A flat, charged protein surface poses an awkward problem for a binder. UPF0311 protein Csal_0281, a bacterial protein, offered such a site: strands and loops on which arginines lay close to aspartates and glutamates, with a histidine, some glycines and only small greasy patches between them. A side chain that suited one spot could meet the wrong charge a short distance away. The starting design was an 88-residue helical minibinder. Both the structures and the binding effects described here were computed by models, and none was measured in an experiment.

Target sequence: MTRDPLPSPPTSTFIARLAIHVDPPLELGEDARGKRRFIAITGGRVSGERLDGVVLPGGGDWQTVRPDGVADLHARYFLETDSGDRIEVENVGFRHGPADVMQRLQRGEPVAPESYYFLTTPRFFTTSPAYAWLTRTIFLGKAERTRDSVLIDLYAVS

Starting binder sequence: MSERVKRLKELFPKELEALYEYFRESGSESQIPVVEDFIESAANKPESRSIRAFLEWLKNSKDPVYQEQYRVLSAIRKAAKKILEEER

The first design carried two swaps, D37K and W57T. The binder's Asp37, on helix 3, formed a salt bridge with the target's Arg17 and packed against its Ser47. Trp57, on helix 4, packed on target His21 and Asp148 and hydrogen-bonded to His21. Grafting D37K and W57T onto the starting design was predicted to loosen its grip on the target severely. The model gave no dependable bound arrangement, so no new contacts could be read. A likely factor was charge, since Lys37 would have faced Arg17 with a like charge. The starting design remained the running best.

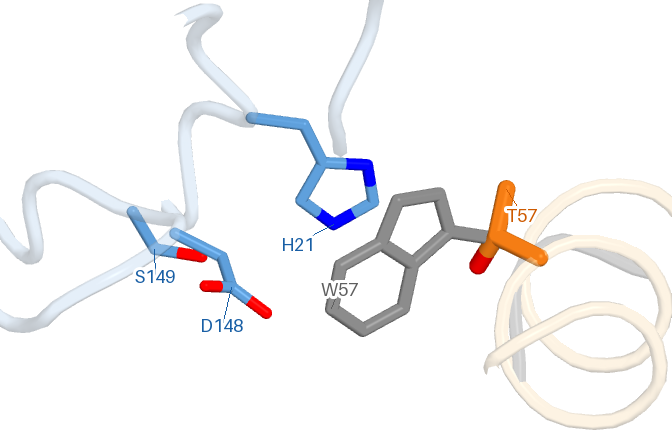
W57T, laid onto the earlier design's pose, with the old side chain in gray, the new one in orange and target residues His21, Asp148 and Ser149 in blue. The close-ups each come from a single predicted structure, whose polar contacts are dashed; the text counts only contacts that most of the models share.

The next design combined W57F, D63S and L84E. Trp57 made the His21 and Asp148 contacts just described. Asp63, in a loop, paired with target Arg147 but sat close to the like-charged Asp148. Leu84, on helix 5, had no steady target contact. Together the W57F, D63S and L84E substitutions were predicted to reduce affinity for the target by a wide margin. Again the modelled pose was too uncertain to interpret. Ser63 carried no charge to offer Arg147, which may have contributed. The running best stood.

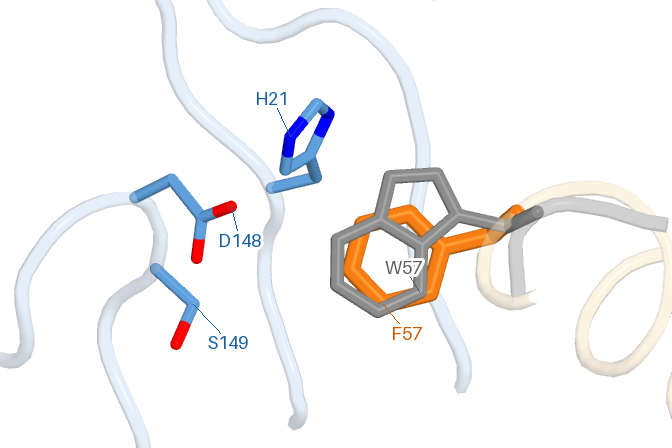
W57F on the binder, with target residues His21, Asp148 and Ser149.

Then came D37E, F38M and R49N. Asp37 still held Arg17, and Phe38, its helix 3 neighbor, only grazed target Arg45. Arg49, on helix 4, packed on target Val54 and formed a salt bridge with Glu80. Once D37E, F38M and R49N were introduced, the binder was predicted to become a far weaker one. No trustworthy pose emerged. The loss of positive charge at position 49 was a plausible contributor, because asparagine cannot form a salt bridge with Glu80. The running best was kept.

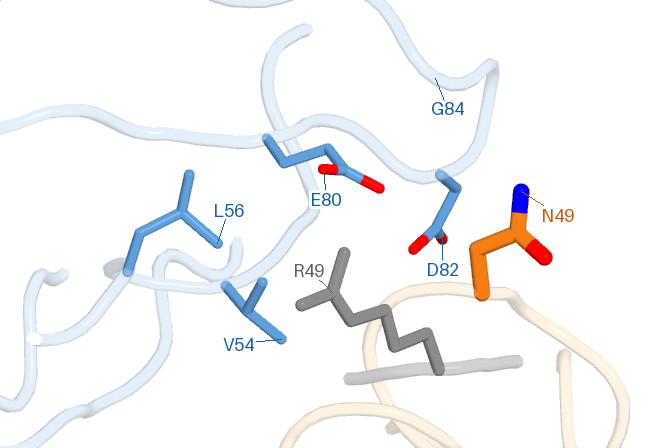
R49N on the binder, with target residues Val54, Leu56, Glu80, Asp82 and Gly84.

Another design paired W57F with Q31F and E85K. Trp57 had its contacts with His21 and Asp148, while Gln31 on helix 3 and Glu85 on helix 5 had no steady partner on the target. Grafting Q31F, W57F and E85K onto the running best was predicted to loosen its grip on the target greatly. With no reliable pose, the cause stayed open, though phenylalanine at 57 could not have replaced tryptophan's side-chain hydrogen bond. The running best did not change.

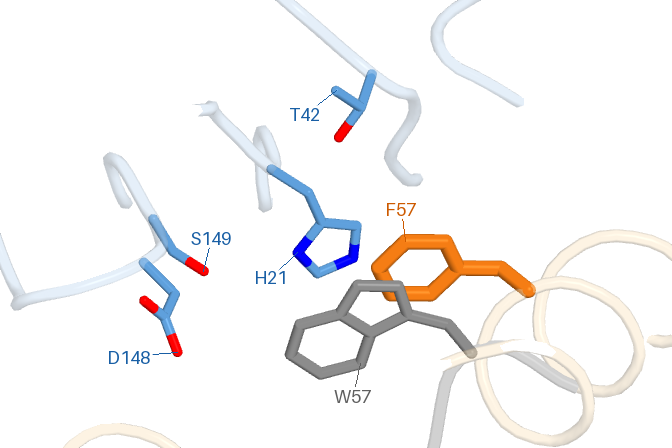
W57F in the design that also carried Q31F and E85K, with target residues His21, Thr42, Asp148 and Ser149.

F12A and P33L followed. Phe12 sat in a loop without steady target contact, and Pro33, on helix 3, packed on target Arg17. The F12A and P33L substitutions were predicted to enhance affinity for the target. Leu33 packed on Arg17 just as proline had, and Ala12 still touched nothing steadily. Elsewhere, Phe54 lost its packing on Arg45, and Asp63 no longer sat close to Asp148. These contacts did not clearly explain the gain, nor could it be assigned to either swap. Both were carried forward in a new running best.

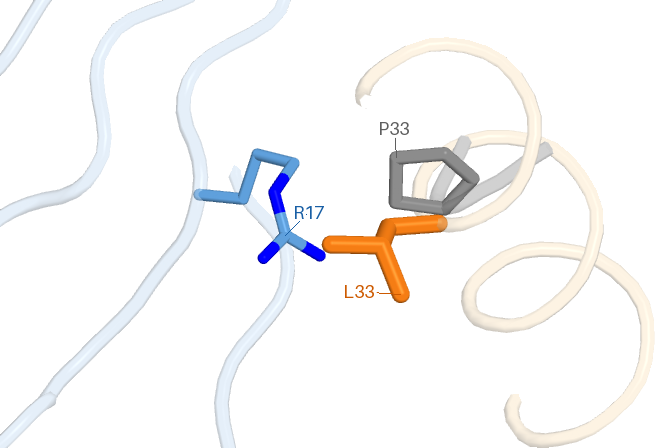
P33L on the binder, with target residue Arg17.

Onto that design went L33Q, R49L and W57M. Leu33 packed on Arg17, Arg49 bridged to Glu80 and packed on Val54, and Trp57 packed on His21 and Asp148 while hydrogen-bonding to His21. Once L33Q, R49L and W57M were introduced, the binder was predicted to become a much weaker one. The pose could not be trusted. Leucine at 49 had no charge for Glu80, one probable weakness among three simultaneous changes. The running best was unchanged.

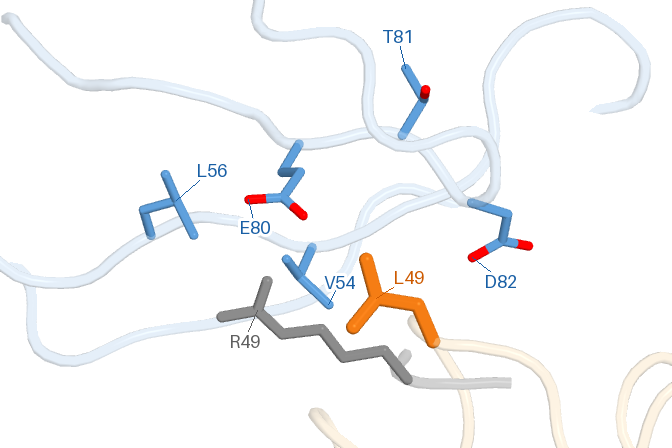
R49L on the binder, with target residues Val54, Leu56, Glu80, Thr81 and Asp82.

The next design brought Q31L, V34D and D63K. Gln31 brushed target Thr146 and Leu151. Val34, on helix 3, packed on Leu151, and its backbone hydrogen-bonded to Arg45. Asp63 bridged to Arg147. Grafting Q31L, V34D and D63K onto the running best was predicted to loosen its grip on the target drastically. The model offered no firm pose. Lys63 would have set positive charge against Arg147, a likely penalty, but the separate effect of Q31L remained hidden. None of the three was kept.

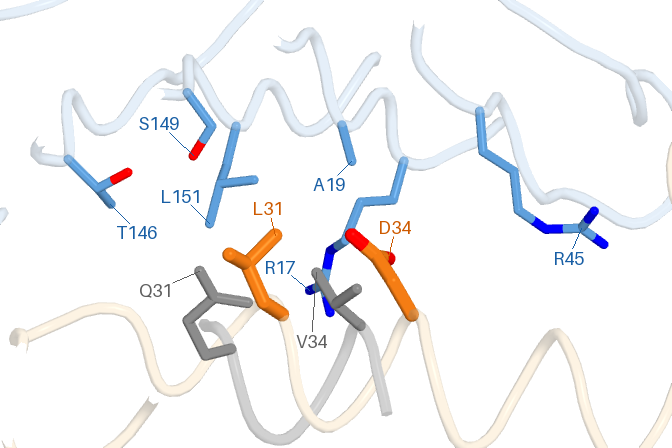
V34D and Q31L on the binder, with target residues Arg17, Ala19, Arg45, Thr146, Ser149 and Leu151.

D37T, S48R and R49F were tried together. Asp37 had its salt bridge to Arg17 and its packing on Ser47, the loop residue Ser48 skimmed target Asp82, and Arg49 bridged to Glu80. The D37T, S48R and R49F substitutions were predicted to reduce affinity for the target very strongly. No settled pose was available. Two of the swaps removed a charge that had been matched by an opposite one on the target, which probably mattered. The running best held.

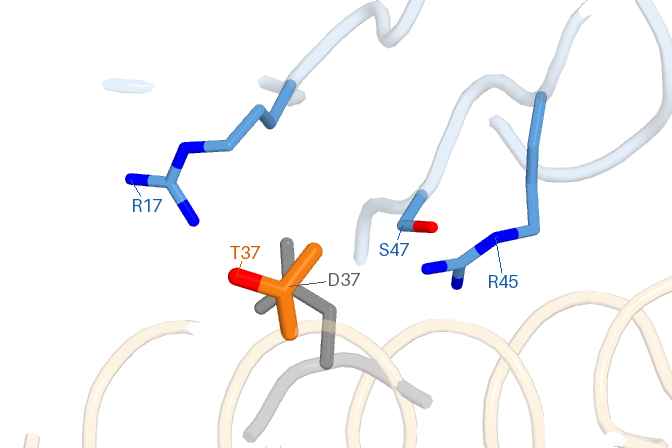
D37T, laid onto the earlier design's pose, with target residues Arg17, Arg45 and Ser47.

S26E, S28N and Q31L came next. Ser26, on helix 2, barely reached target Pro110. Ser28, in a loop, lightly touched Glu144, and Gln31 had its faint contacts with Thr146 and Leu151. Once S26E, S28N and Q31L were introduced, the binder was predicted to become a tighter one. Glu26 formed a salt bridge with Arg147, Asn28's side chain hydrogen-bonded to that residue's backbone, and Leu31 packed on Thr146 and Arg147. Opposite charge at position 26 was a sensible partial reason, though the three effects could not be separated. All three joined the running best.

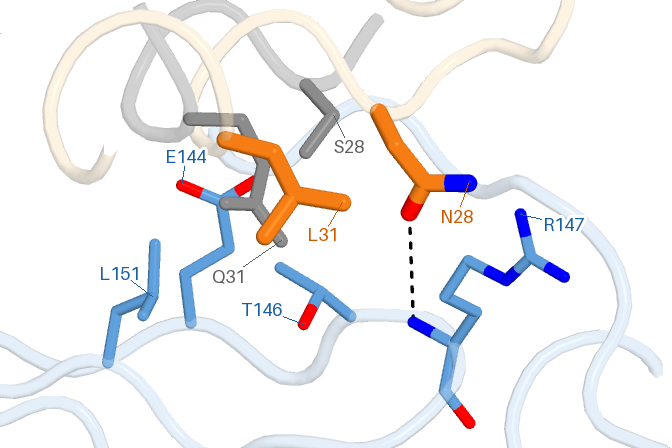
Q31L and S28N on the binder, with target residues Glu144, Thr146, Arg147 and Leu151.

Next were L33Q, S41L and D63N. Leu33 packed on Arg17, Ser41 on helix 3 lightly touched Arg45, Ser47 and Asp52, and Asp63 bridged to Arg147. Grafting L33Q, S41L and D63N onto the running best was predicted to loosen its grip on the target by a large amount. The pose was left unresolved. Asn63 lacked the charge to pair with Arg147, a possible part of the loss. The running best was retained.

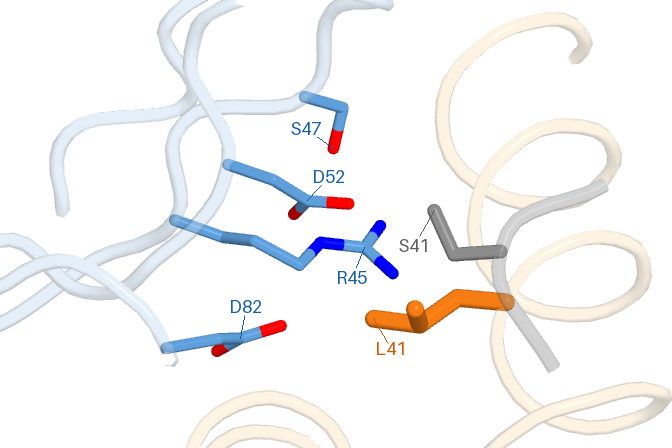
S41L on the binder, with target residues Arg45, Ser47, Asp52 and Asp82.

S30Y, F54N and Y66M made up the following design. Ser30, on helix 3, hydrogen-bonded to target Glu144, and Phe54, on helix 4, packed on Arg45. Tyr66, on helix 5, packed on Arg147 and Asp148 and hydrogen-bonded to Asp148. The S30Y, F54N and Y66M substitutions were predicted to reduce affinity for the target heavily. Here the contacts were readable: Tyr30 packed on Glu144 and Leu151, but Asn54 and Met66 made only faint contacts. Asp63 again lay near Asp148, and Ser48 and Trp57 each lost packing. Losing two aromatic side chains probably hurt. The running best stayed in place.

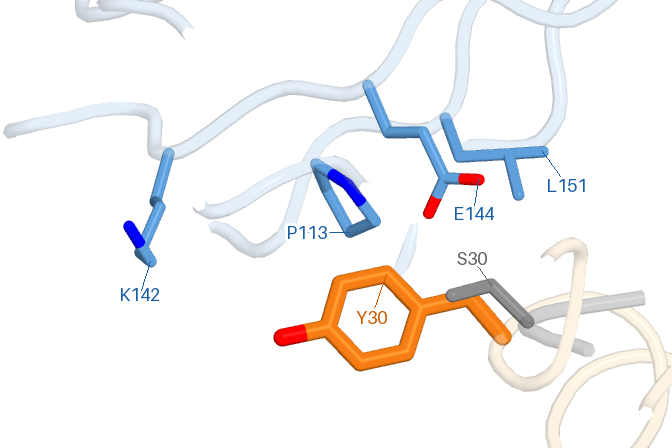
S30Y on the binder, with target residues Pro113, Lys142, Glu144 and Leu151.

D37E then returned, this time with W57T. Asp37 bridged to Arg17 and packed on Ser47, and Trp57 had its contacts with His21 and Asp148. Once D37E and W57T were introduced, the binder was predicted to become a far weaker one. Glu37 kept the salt bridge but not the packing on Ser47, and Thr57 packed only on target Gly43. The pose shifted, gaining some contacts from helices 3 and 4 and losing packing by Leu31, Val34 and Ser48. Threonine's smaller, nonaromatic side chain was a likely contributor. The running best survived.

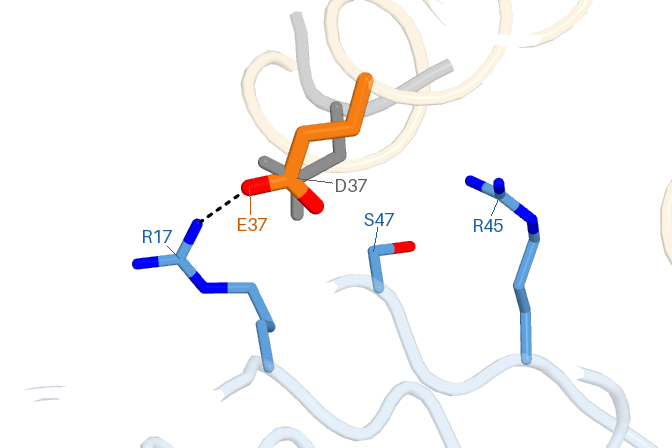
D37E on the binder, with target residues Arg17, Arg45 and Ser47.

The next swaps were F54Y, Y66F and Q69M. Phe54 packed on Arg45, Tyr66 packed on Arg147 and Asp148 with a hydrogen bond to Asp148, and Gln69, on helix 5, had no steady contact. Grafting F54Y, Y66F and Q69M onto the running best was predicted to improve its grip on the target. Tyr54 packed on His21, Gly44 and Arg45 and hydrogen-bonded to His21. Phe66 packed on His21 and Asp148, while Met69 touched nothing steadily. Asn28, Ser41 and Arg49 gained contacts, whereas Leu31, Val34 and Ser48 lost some. Tyrosine's added polar group plausibly helped at 54, though the swaps were not tested apart. All three were carried forward.

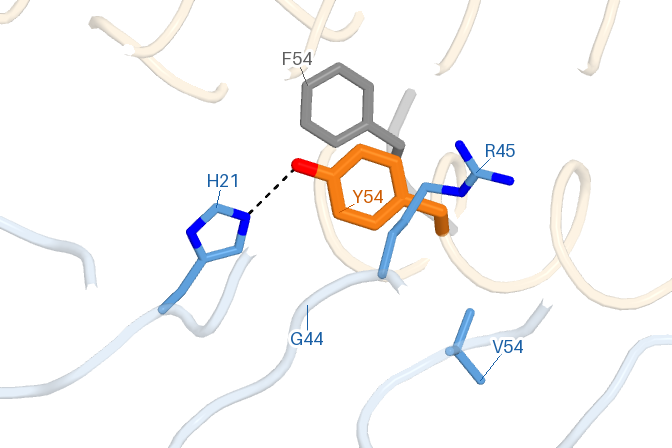
F54Y on the binder, with target residues His21, Gly44, Arg45 and Val54.

L33E and W57S were then tested. Leu33 packed on Arg17. Trp57 now packed on His21, Thr42 and Gly43, and its side chain hydrogen-bonded to Thr42's backbone. The L33E and W57S substitutions were predicted to reduce affinity for the target, by a clear but not extreme margin. Glu33 gained a salt bridge with Arg17, yet Ser57 barely touched Thr42, Gly43 and Gly44, and Ser41 and Ser50 lost hydrogen bonds to Asp52. Serine was probably too small to replace tryptophan's packing. The running best was kept.

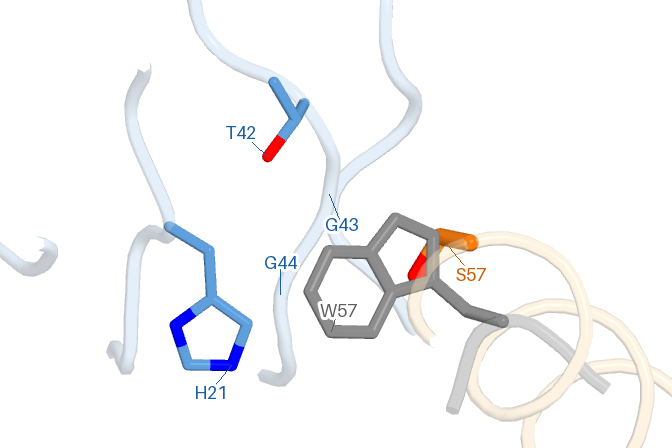
W57S on the binder, with target residues His21, Thr42, Gly43 and Gly44.

E26L, S48N and F66Y followed. Glu26 bridged to Arg147 and also hydrogen-bonded to it through its own backbone. Ser48 grazed Asp82, and Phe66 packed on His21 and Asp148. Once E26L, S48N and F66Y were introduced, the binder was predicted to become a much weaker one. No pose was firm enough to describe. Leucine's lack of charge opposite Arg147 may have contributed. The running best was untouched.

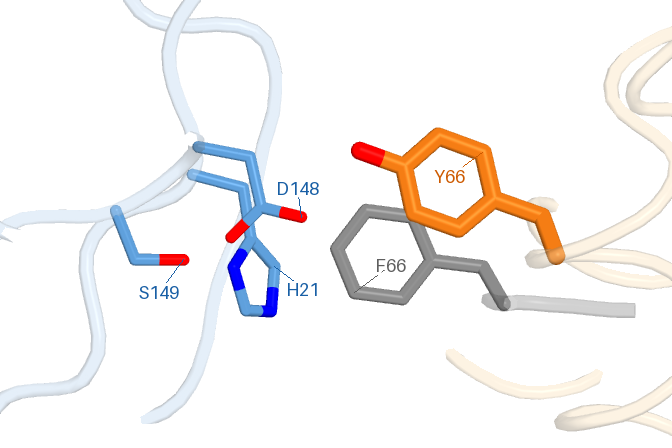
F66Y, laid onto the earlier design's pose, with target residues His21, Asp148 and Ser149.

Another design joined L33E, R49N and F66N. Leu33 packed on Arg17, Arg49 bridged to Glu80 and packed on Glu80, Asp82 and Gly84, and Phe66 packed on His21 and Asp148. Grafting L33E, R49N and F66N onto the running best was predicted to loosen its grip on the target profoundly. Glu33 still packed on Arg17, but Asn49 and Asn66 made only slight contacts. Ser50 gained a hydrogen bond to Arg45 as Asn28 lost its bond to Asp148. Missing charge at 49 and missing aromatic bulk at 66 were likely factors. The running best remained.

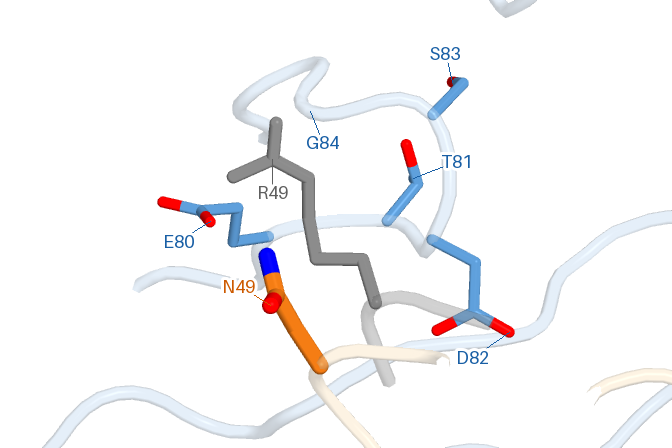
R49N in the design that also carried L33E and F66N, with target residues Glu80, Thr81, Asp82, Ser83 and Gly84.

E26R, V34S and F38Y were introduced together. Glu26 held Arg147 by salt bridge and backbone hydrogen bond, Val34 packed on target Ala19, and Phe38 barely met Arg45. The E26R, V34S and F38Y substitutions were predicted to reduce affinity for the target enormously. The new contacts could not be read with confidence. Arg26 would have brought like charge to Arg147, a probable source of trouble. The running best was not replaced.

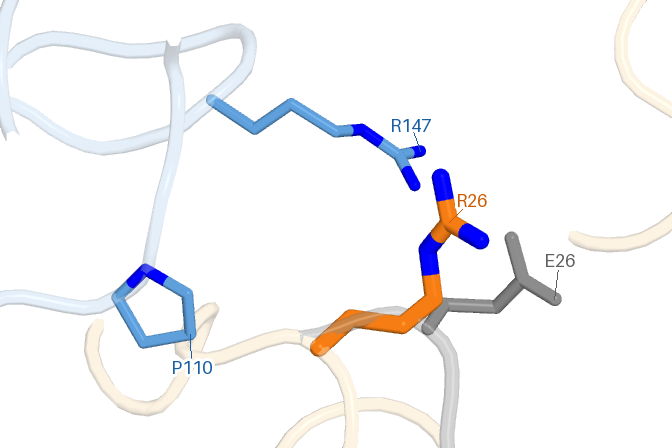
E26R, laid onto the earlier design's pose, with target residues Pro110 and Arg147.

The overall best was therefore the design that gained F54Y, Y66F and Q69M, on top of F12A, P33L, S26E, S28N and Q31L. It was predicted to bind far better than the starting design.

Final binder sequence: MSERVKRLKELAPKELEALYEYFREEGNESLILVVEDFIESAANKPESRSIRAYLEWLKNSKDPVFQEMYRVLSAIRKAAKKILEEER

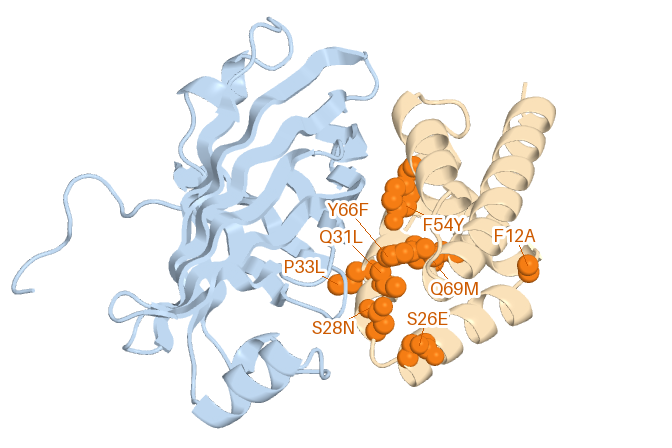
The whole final complex, with the target in pale blue, the binder in pale orange and the side chains that differ from the start as orange spheres.

What the predictions favored at this site was matched charge supported by well-fitted aromatic packing. For Arg17 and Arg147, they favored acidic binder residues at 37, 26 and 63. Aspartate looked preferable at 37, since even glutamate, which kept the salt bridge in one design, appeared only in much weaker ones. For Glu80, they favored arginine at 49; asparagine, leucine and phenylalanine all featured in losing designs.

Around His21 and the nearby glycines, the predictions favored tryptophan at 57, tyrosine at 54 and phenylalanine at 66. At 33, leucine seemed to suit Arg17 better than glutamine or glutamate, even though glutamate could form a salt bridge there. Small polar residues served at 30, 41 and 50 through hydrogen bonds, and valine at 34 supplied modest greasy packing.

The predictions advised against reversing or removing the matched charges, or trimming the aromatic residues. These lessons remain tentative, because every design combined several swaps. Q31L showed why that matters: it appeared in one much weaker design and in one stronger one, so its company may have decided how it seemed to fare.